# Mutating a minibinder against a DjlA domain protein

The target is Co-chaperone DjlA N-terminal domain-containing protein.

Target sequence: MLGKLFGKKGREARAAMQVVQNRDLMQAIVYGAFYVAAADGDIGEDEIKKTEKLIANTPQLKGFGPELSNTMDRAEKDFHDGGHRILRMNAEKELKDLAHSPEEAAIVINVMLTIAEASGDIDEKEMAVLEKSAKLMGLSLKDYL

Starting binder sequence: MSEKEEAIRRQIASLESLLSEAKSLAGEKTGENKSVKRAISLFESAFYAFASSSSSDSEESDVYSILFAALIARLKRLISRLRKEKEEQ

Predicted complex (target, then binder):
């Protein structure tokens, strides 16, 4: 009875809605993060580890489990198989999908900014990635700097 | 204390100094400056999480170090911008 009451049905509906919404956000965070991490056309093992640690510890991504790991593996594979071009194409697609979700876009741009800043000054190629990403999501990067 | 913990404490000390400088340069506009407000909020959130952590976990310490390094870079950039704005007045 407890698990079949209106409360359970309501919780299941909310959980399903949250997972769908969070999946688009999760994909944008992962691809945005790798996009900025590989801005100079390369990504070292230390930068990959840093990027993965930040993604894994993003509060909005709690609960994805293997799907998060698989998405991170896919983004890394896209770079290794197709270089910066394939990663950029997929990242831009995921970021563009958030243009109508300002709250989620803000989360993504802040994660990307954190990754760029964690290695010191943001270089010109990282800035270009950040500016393009903000534009795709309907944000002004200036508001986040 | 561990080498990682000591490094994080140095990062926190740097952040406190940089935040104080950013607040001084922003003056009465500190409450209206989105970048300064965001930096303060991010520091307070990260510091609270770090201080509340009972973990000596190397992985968790690495995350805090990365976050604090990013915030340090952001504050330095903000301070540079605020100095330029003050000079142009």
């Amino acid at each position: 009875m407890l698990g079949k009451l209106f409360g359970k049905k309501g919780r299941e509906a909310r959980a399903a809605m949250q997972v769908v919404q969070n999946r688009d956000l999760m994909q944008a965070i992962v691809y945005g993060a790798f996009y900025v991490a590989a801005a100079d056309g390369d990504i070292g093992e230390d930068e990959i580890k840093k990027t993965e640690k930040l993604i894994a510890n993003t509060p909005q991504l709690k609960g994805f489990g293997p799907e998060l790991s698989n998405t991170m593996d896919r983004a890394e594979k896209d770079f290794h198989d197709g270089g910066h071009r394939i990663l950029r194409m997929n990242a831009e697609k995921e970021l563009k999908d958030l243009a109508h979700s300002p709250e989620e876009a803000a989360i993504v741009i802040n994660v990307m900014l954190t990754i760029a800043e964690a290695s010191g000054d943001i270089d010109e190629k990282e800035m270009a990635v950040l500016e393009k990403s903000a534009k795709l999501m309907g944000l002004s990067l200036k508001d986040y700097l | 204390m561990s080498e990682k913990e000591e490094a994080i404490r140095r990062q926190i000390a740097s952040l406190e100094s940089l935040l104080s400088e950013a607040k001084s340069l922003a003056g009465e506009k500190t409450g209206e400056n989105k970048s300064v407000k965001r930096a303060i909020s991010l520091f307070e959130s990260a510091f609270y999480a770090f201080a509340s952590s009972s973990s000596s976990d190397s992985e968790e310490s690495d995350v805090y170090s990365i976050l604090f390094a990013a915030l340090i870079a952001r504050l330095k950039r903000l301070i540079s911008r605020l100095r330029k704005e003050k000079e142009e007045q």

Every structure here, and every gain or loss in binding, is computed rather than measured.

## Variant 1: F50->D

F50->D is a predicted regression from the starting design. Binder F50, on helix 2, has no steady target contact in the starting pose, yet with aspartate there the binder cannot be placed with confidence. Lost contacts don't explain this, though a charge in place of a hydrophobic ring may disturb the helix or its surroundings.

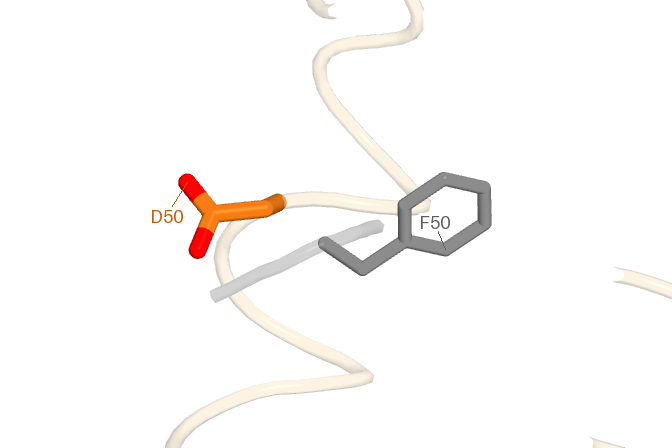
F50->D laid onto the earlier pose, with the old side chain gray and the new one orange; target residues, blue in other close-ups, are too distant to draw. Here and below, any dashes link polar atoms that lie close in one sampled model; the description keeps to bonds found in a majority of the models.

## Variant 2: A69->L

Predicted binding decreases with A69->L, so the starting design stays. On binder helix 3, both alanine and leucine only graze target E117 and A118. The extra bulk buys no new packing, but the contacts don't show why it hurts.

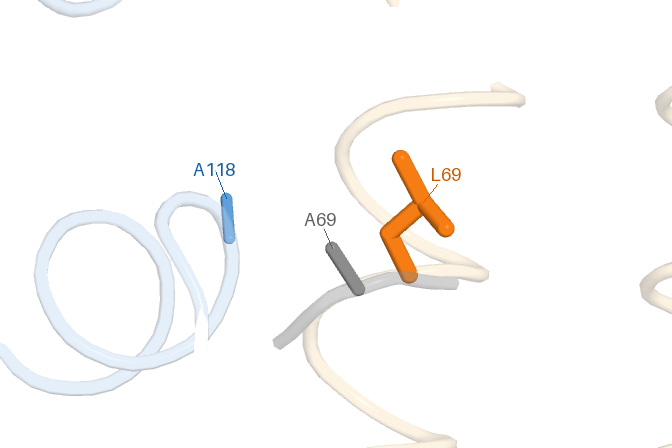
A69->L beside target A118.

## Variant 3: L67->N + A73->L

According to the model, L67->N + A73->L probably impairs recognition of the target severely. In the starting design, these helix 3 residues rest against target L54 and E117, respectively, whereas the variant has no reliable pose. Asparagine may spoil a hydrophobic contact and leucine may crowd a tight spot, but the effects can't be separated.

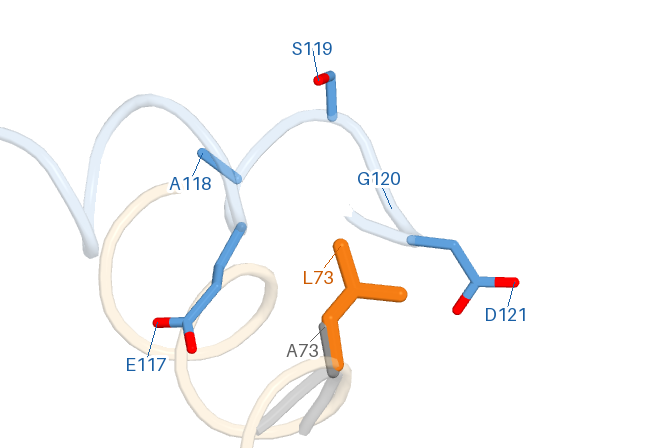
A73->L laid onto the earlier pose, with target E117, A118, S119, G120 and D121.

## Variant 4: A70->E

Relative to the starting design, A70->E makes the predicted interaction much weaker. Binder A70, on helix 3, nestles against target T114, E117 and A118, and with glutamate no convincing complex forms. The likely problem is a longer, negative side chain forced into a small space beside an acidic target residue.

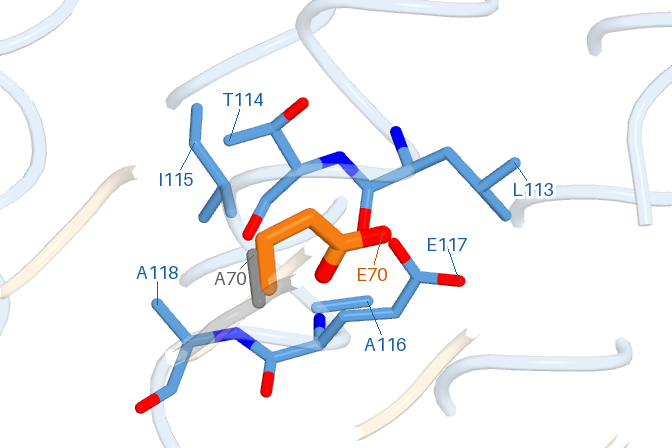
A70->E laid onto the earlier pose, with target residues L113 through A118.

## Variant 5: A73->K

With A73->K, the binder is expected to grip the target less well than the starting design. Binder A73 lies against target E117, so lysine might seem to offer a salt bridge, but the pose becomes uncertain. Together with the variant containing leucine here, this suggests that small size matters more than complementary charge.

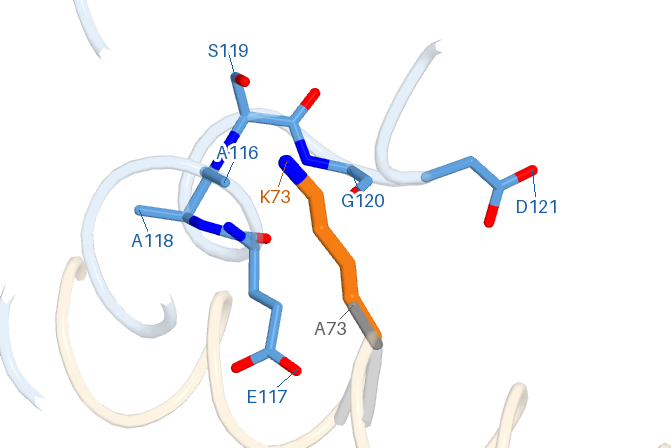
A73->K laid onto the earlier pose, with target residues A116 through D121.

## Variant 6: K29->L + I66->D + A69->S

K29->L + I66->D + A69->S is a large predicted improvement and becomes the best design so far. On binder helix 3, I66 lies against target K50 and L54, while D66 keeps the K50 contact and adds a salt bridge to it. Binder S69 gives up alanine's faint contacts, and loop position 29 has no steady target contact before or after.

The pose also shifts. On helix 2, binder L42 now meets target I107 and N110, and binder A49 meets target N57. The salt bridges from binder D62 to target K53 and from binder R74 to target E117 disappear, as does the packing of binder V63 on target N57. An acid suits this lysine-rich part of the target and plausibly helps, but no single mutation can take the credit.

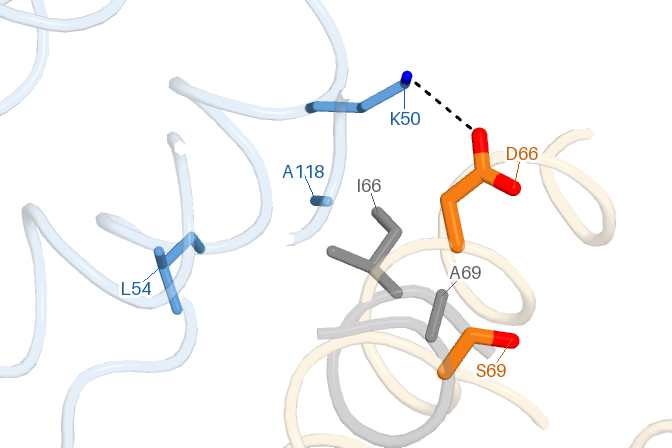
I66->D + A69->S with target K50, L54 and A118.

## Variant 7: R81->Q

Computed binding falls with R81->Q compared with the new best design. Binder R81, on helix 3, hydrogen bonds to the backbone of target L145, which glutamine hardly reaches. Binder R74 also loses hydrogen bonds to target T114 and the N110 backbone, although binder L71 gains packing on target T114. Arginine's reach probably helps hold this end of the helix in place.

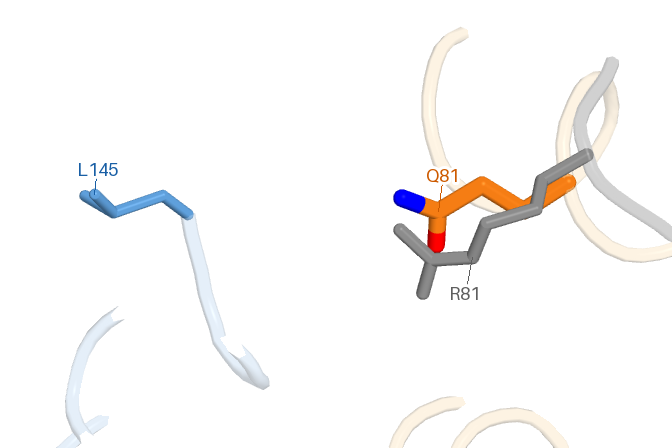
R81->Q near target L145, with the old binder laid onto the new pose.

## Variant 8: R74->A

The model indicates that R74->A probably does great harm to recognition. In the best design so far, binder R74 on helix 3 hydrogen bonds to the backbones of target N110 and Y144 and the side chains of N110 and T114, while lying against N110, L113 and E117. Alanine cannot supply this network, and the binder adopts a different pose in which A74 merely brushes target M17 and V20. That points to R74 as an anchor.

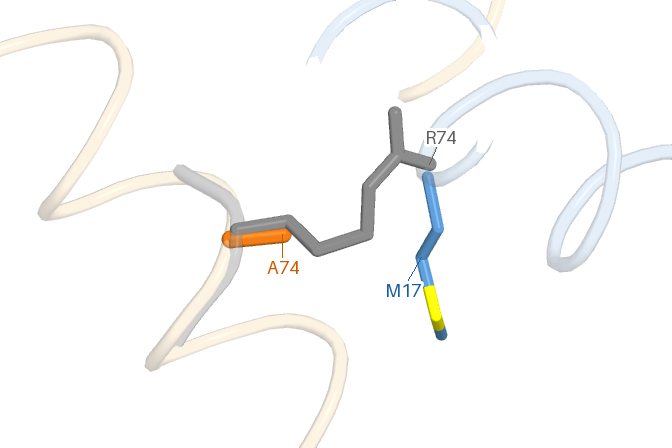
R74->A near target M17, with the old binder laid onto the new pose.

## Variant 9: A49->Q + L67->I

Relative to the best design so far, A49->Q + L67->I makes the modelled interaction stronger, and both mutations are carried forward. On helix 2, binder Q49 keeps alanine's contact with target N57 and extends to P59. Binder L67 only skims target K50, K53, L54 and A118 in the shifted pose, whereas I67 settles against L54.

Elsewhere, binder L42, Y64 and R77 gain packing on target A106, K53 and L145, respectively. The two helices seem to fit more closely, though either mutation could be responsible.

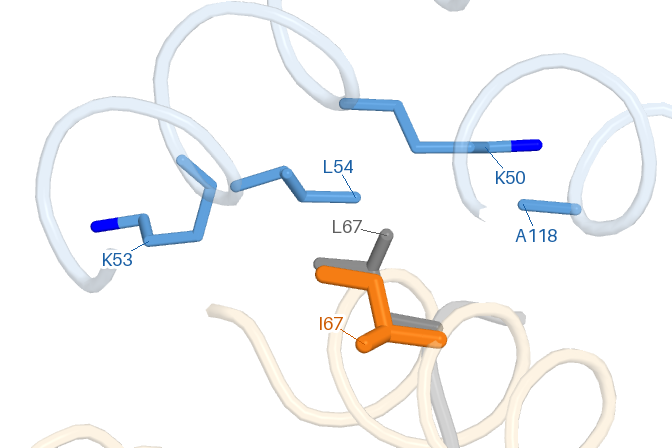
L67->I with target K50, K53, L54 and A118.

## Variant 10: F43->A

With F43->A, the predicted grip is far worse than that of the best design so far. Neither residue at this helix 2 position makes steady contact with the target. Even so, binder L42 loses target A106, binder Q49 loses target P59, and the salt bridge to target K53 passes from binder D57 to E60. The effect looks indirect, and the ring may support the binder's own fold.

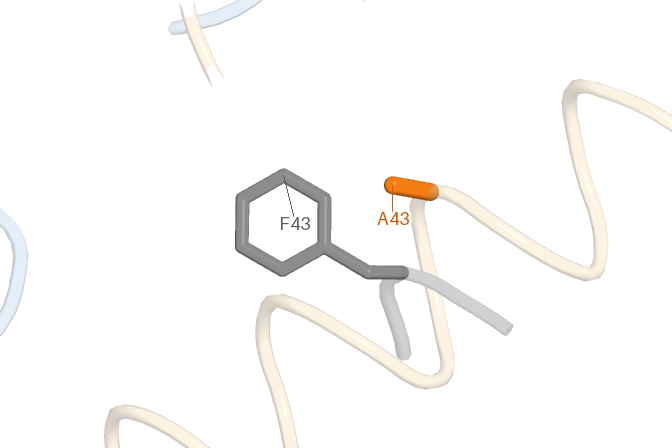
F43->A, with no target residue close enough to be drawn.

## Variant 11: Q49->N + A73->M + R74->K

Q49->N + A73->M + R74->K is a large computed regression from the best design so far, leaving no trustworthy pose. Asparagine shortens the binder side chain that reaches target N57 and P59, and methionine adds bulk against target E117. Lysine keeps the charge of binder R74 but lacks its branched hydrogen-bonding group. Any of these could contribute, so this is not a clean test of lysine.

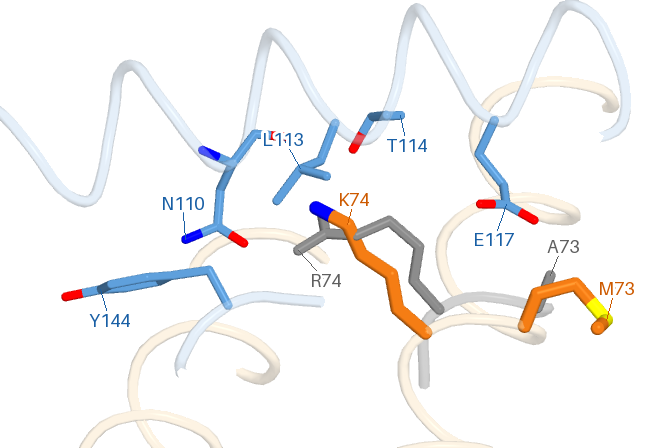
R74->K + A73->M laid onto the earlier pose, with target N110, L113, T114, E117 and Y144.

## Variant 12: Q49->K + V63->D + D66->W

Predicted binding drops sharply with Q49->K + V63->D + D66->W, and the binder's placement becomes uncertain. In the best design so far, binder Q49 contacts target N57 and P59, binder V63 on helix 3 lies against target K50 and K53, and binder D66 pairs with target K50. Tryptophan cannot make that salt bridge, which is one plausible cause. A new acid at position 63 does not rescue the combination.

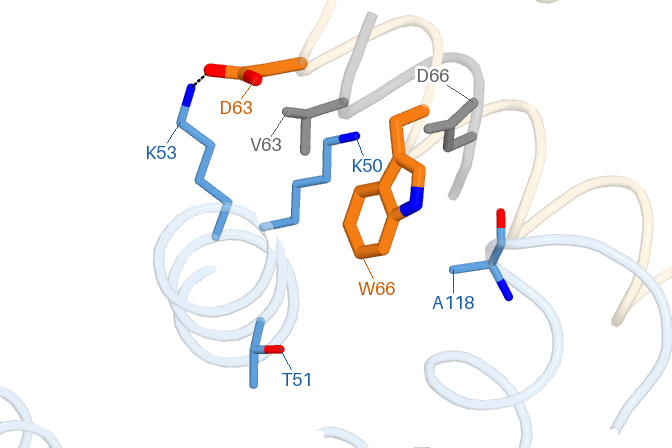
D66->W + V63->D with target K50, T51, K53 and A118.

## Variant 13: F50->L

Per the model, F50->L probably enhances recognition, and it joins the best design so far. By this stage binder F50 sits in the interface, against target L54 and N57. Leucine keeps only the N57 contact, and binder Q49 loses target P59, so the contacts don't explain the gain. Given the earlier result with aspartate, the position may prefer a hydrophobic side chain, with leucine fitting more easily than a ring.

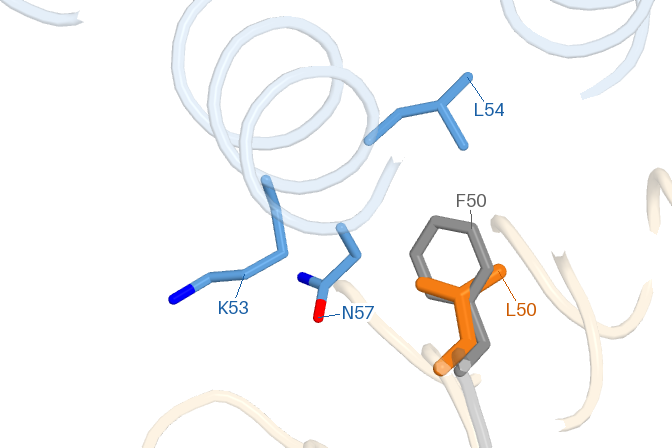
F50->L with target K53, L54 and N57.

## Variant 14: A46->Y + L71->S + R74->S

Compared with the best design so far, A46->Y + L71->S + R74->S makes the predicted interaction far weaker. On helix 2, binder A46 scarcely reaches target P59, while tyrosine packs against L54, N57 and T58. On helix 3, however, S71 loses most of leucine's contact with target T114, and S74 trades arginine's whole network for a glancing touch on target E117. Binder A73 also loses its packing there. Removing R74 is the leading suspect, since R74->A alone is so damaging.

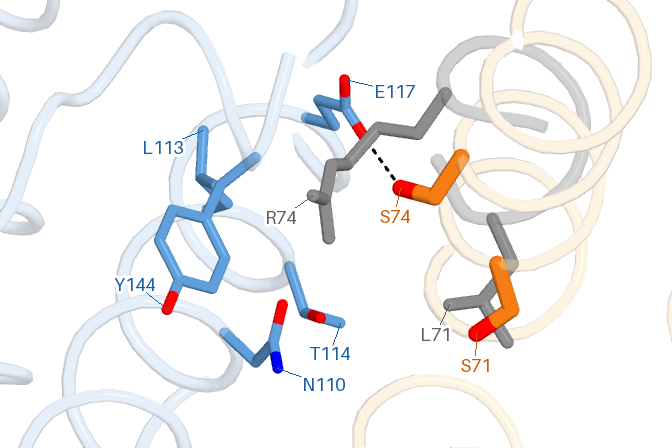
R74->S + L71->S with target N110, L113, T114, E117 and Y144.

## Variant 15: E60->R

With E60->R, the binder is expected to hold the target far less well than the best design so far. Both side chains at this binder loop position lie against target K53, but arginine also brings a positive charge close to target K49. Repulsion from this cluster of lysines is the likely explanation.

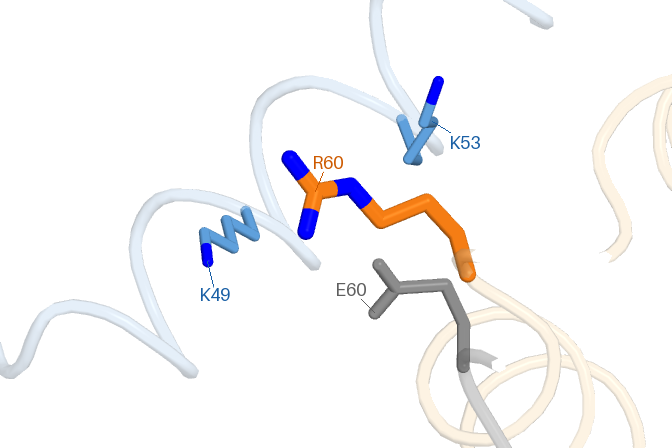
E60->R with target K49 and K53.

## Variant 16: L42->W

L42->W is a predicted improvement on the best design so far and is kept. On binder helix 2, leucine contacts target A106, I107 and N110, while tryptophan covers I107, N110, V111 and T114. Nearby, binder S35 gains packing on target Y144, and binder R38 gains packing on target P102 and a salt bridge to E103. Binder E60 loses its packing on target K53, but forms a salt bridge with it. The broad ring seems to suit this partly hydrophobic face of the target helix.

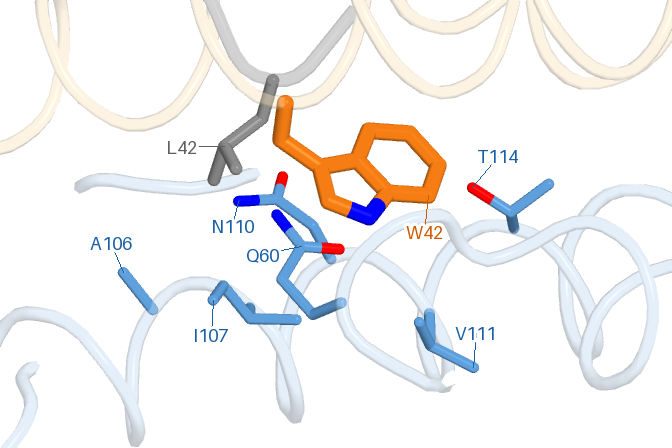
L42->W with target Q60, A106, I107, N110, V111 and T114.

## What the predictions favor

The best design overall is variant 16, which carries K29->L + L42->W + A49->Q + F50->L + I66->D + L67->I + A69->S. It is predicted to bind far better than the starting design, and its interface is modelled with confidence.

Final binder sequence: MSEKEEAIRRQIASLESLLSEAKSLAGELTGENKSVKRAISWFESAFYQLASSSSSDSEESDVYSDIFSALIARLKRLISRLRKEKEEQ

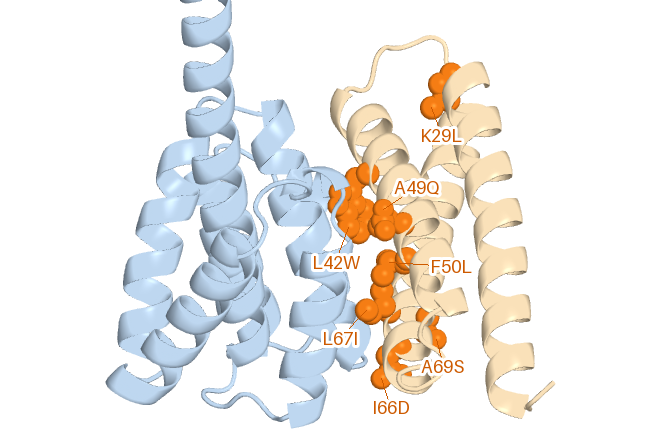
The whole final complex, with the target pale blue, the binder pale orange and the side chains that differ from the start as orange spheres.

The predictions favor an arginine anchor at binder position 74, hydrogen bonding to target N110, T114 and the Y144 backbone. Further along helix 3, binder R77 pairs with target E117, and binder R81 reaches the backbone of target K142, D143 and L145. Facing target K50 and K53, the favored charge is negative, supplied by binder D57, E60 and D66.

For packing, they favor a large aromatic at binder position 42 against target I107 and V111, and aliphatic residues at binder positions 50, 67 and 71 against target N57, L54 and T114, respectively. Binder Q49 adds a polar side chain that lies against target N57 and hydrogen bonds to K62. The evidence for binder positions 49, 66, 67 and 71 comes only from combined mutations, so those preferences are less certain.

Binder positions 70 and 73 do best as alanine, close against target E117. The changes to avoid are bulk or charge at those positions, leucine at 69, an acid at 50, a positive charge at 60, shortening R74 or R81, and stripping the ring from F43, which appears to matter even without a steady target contact.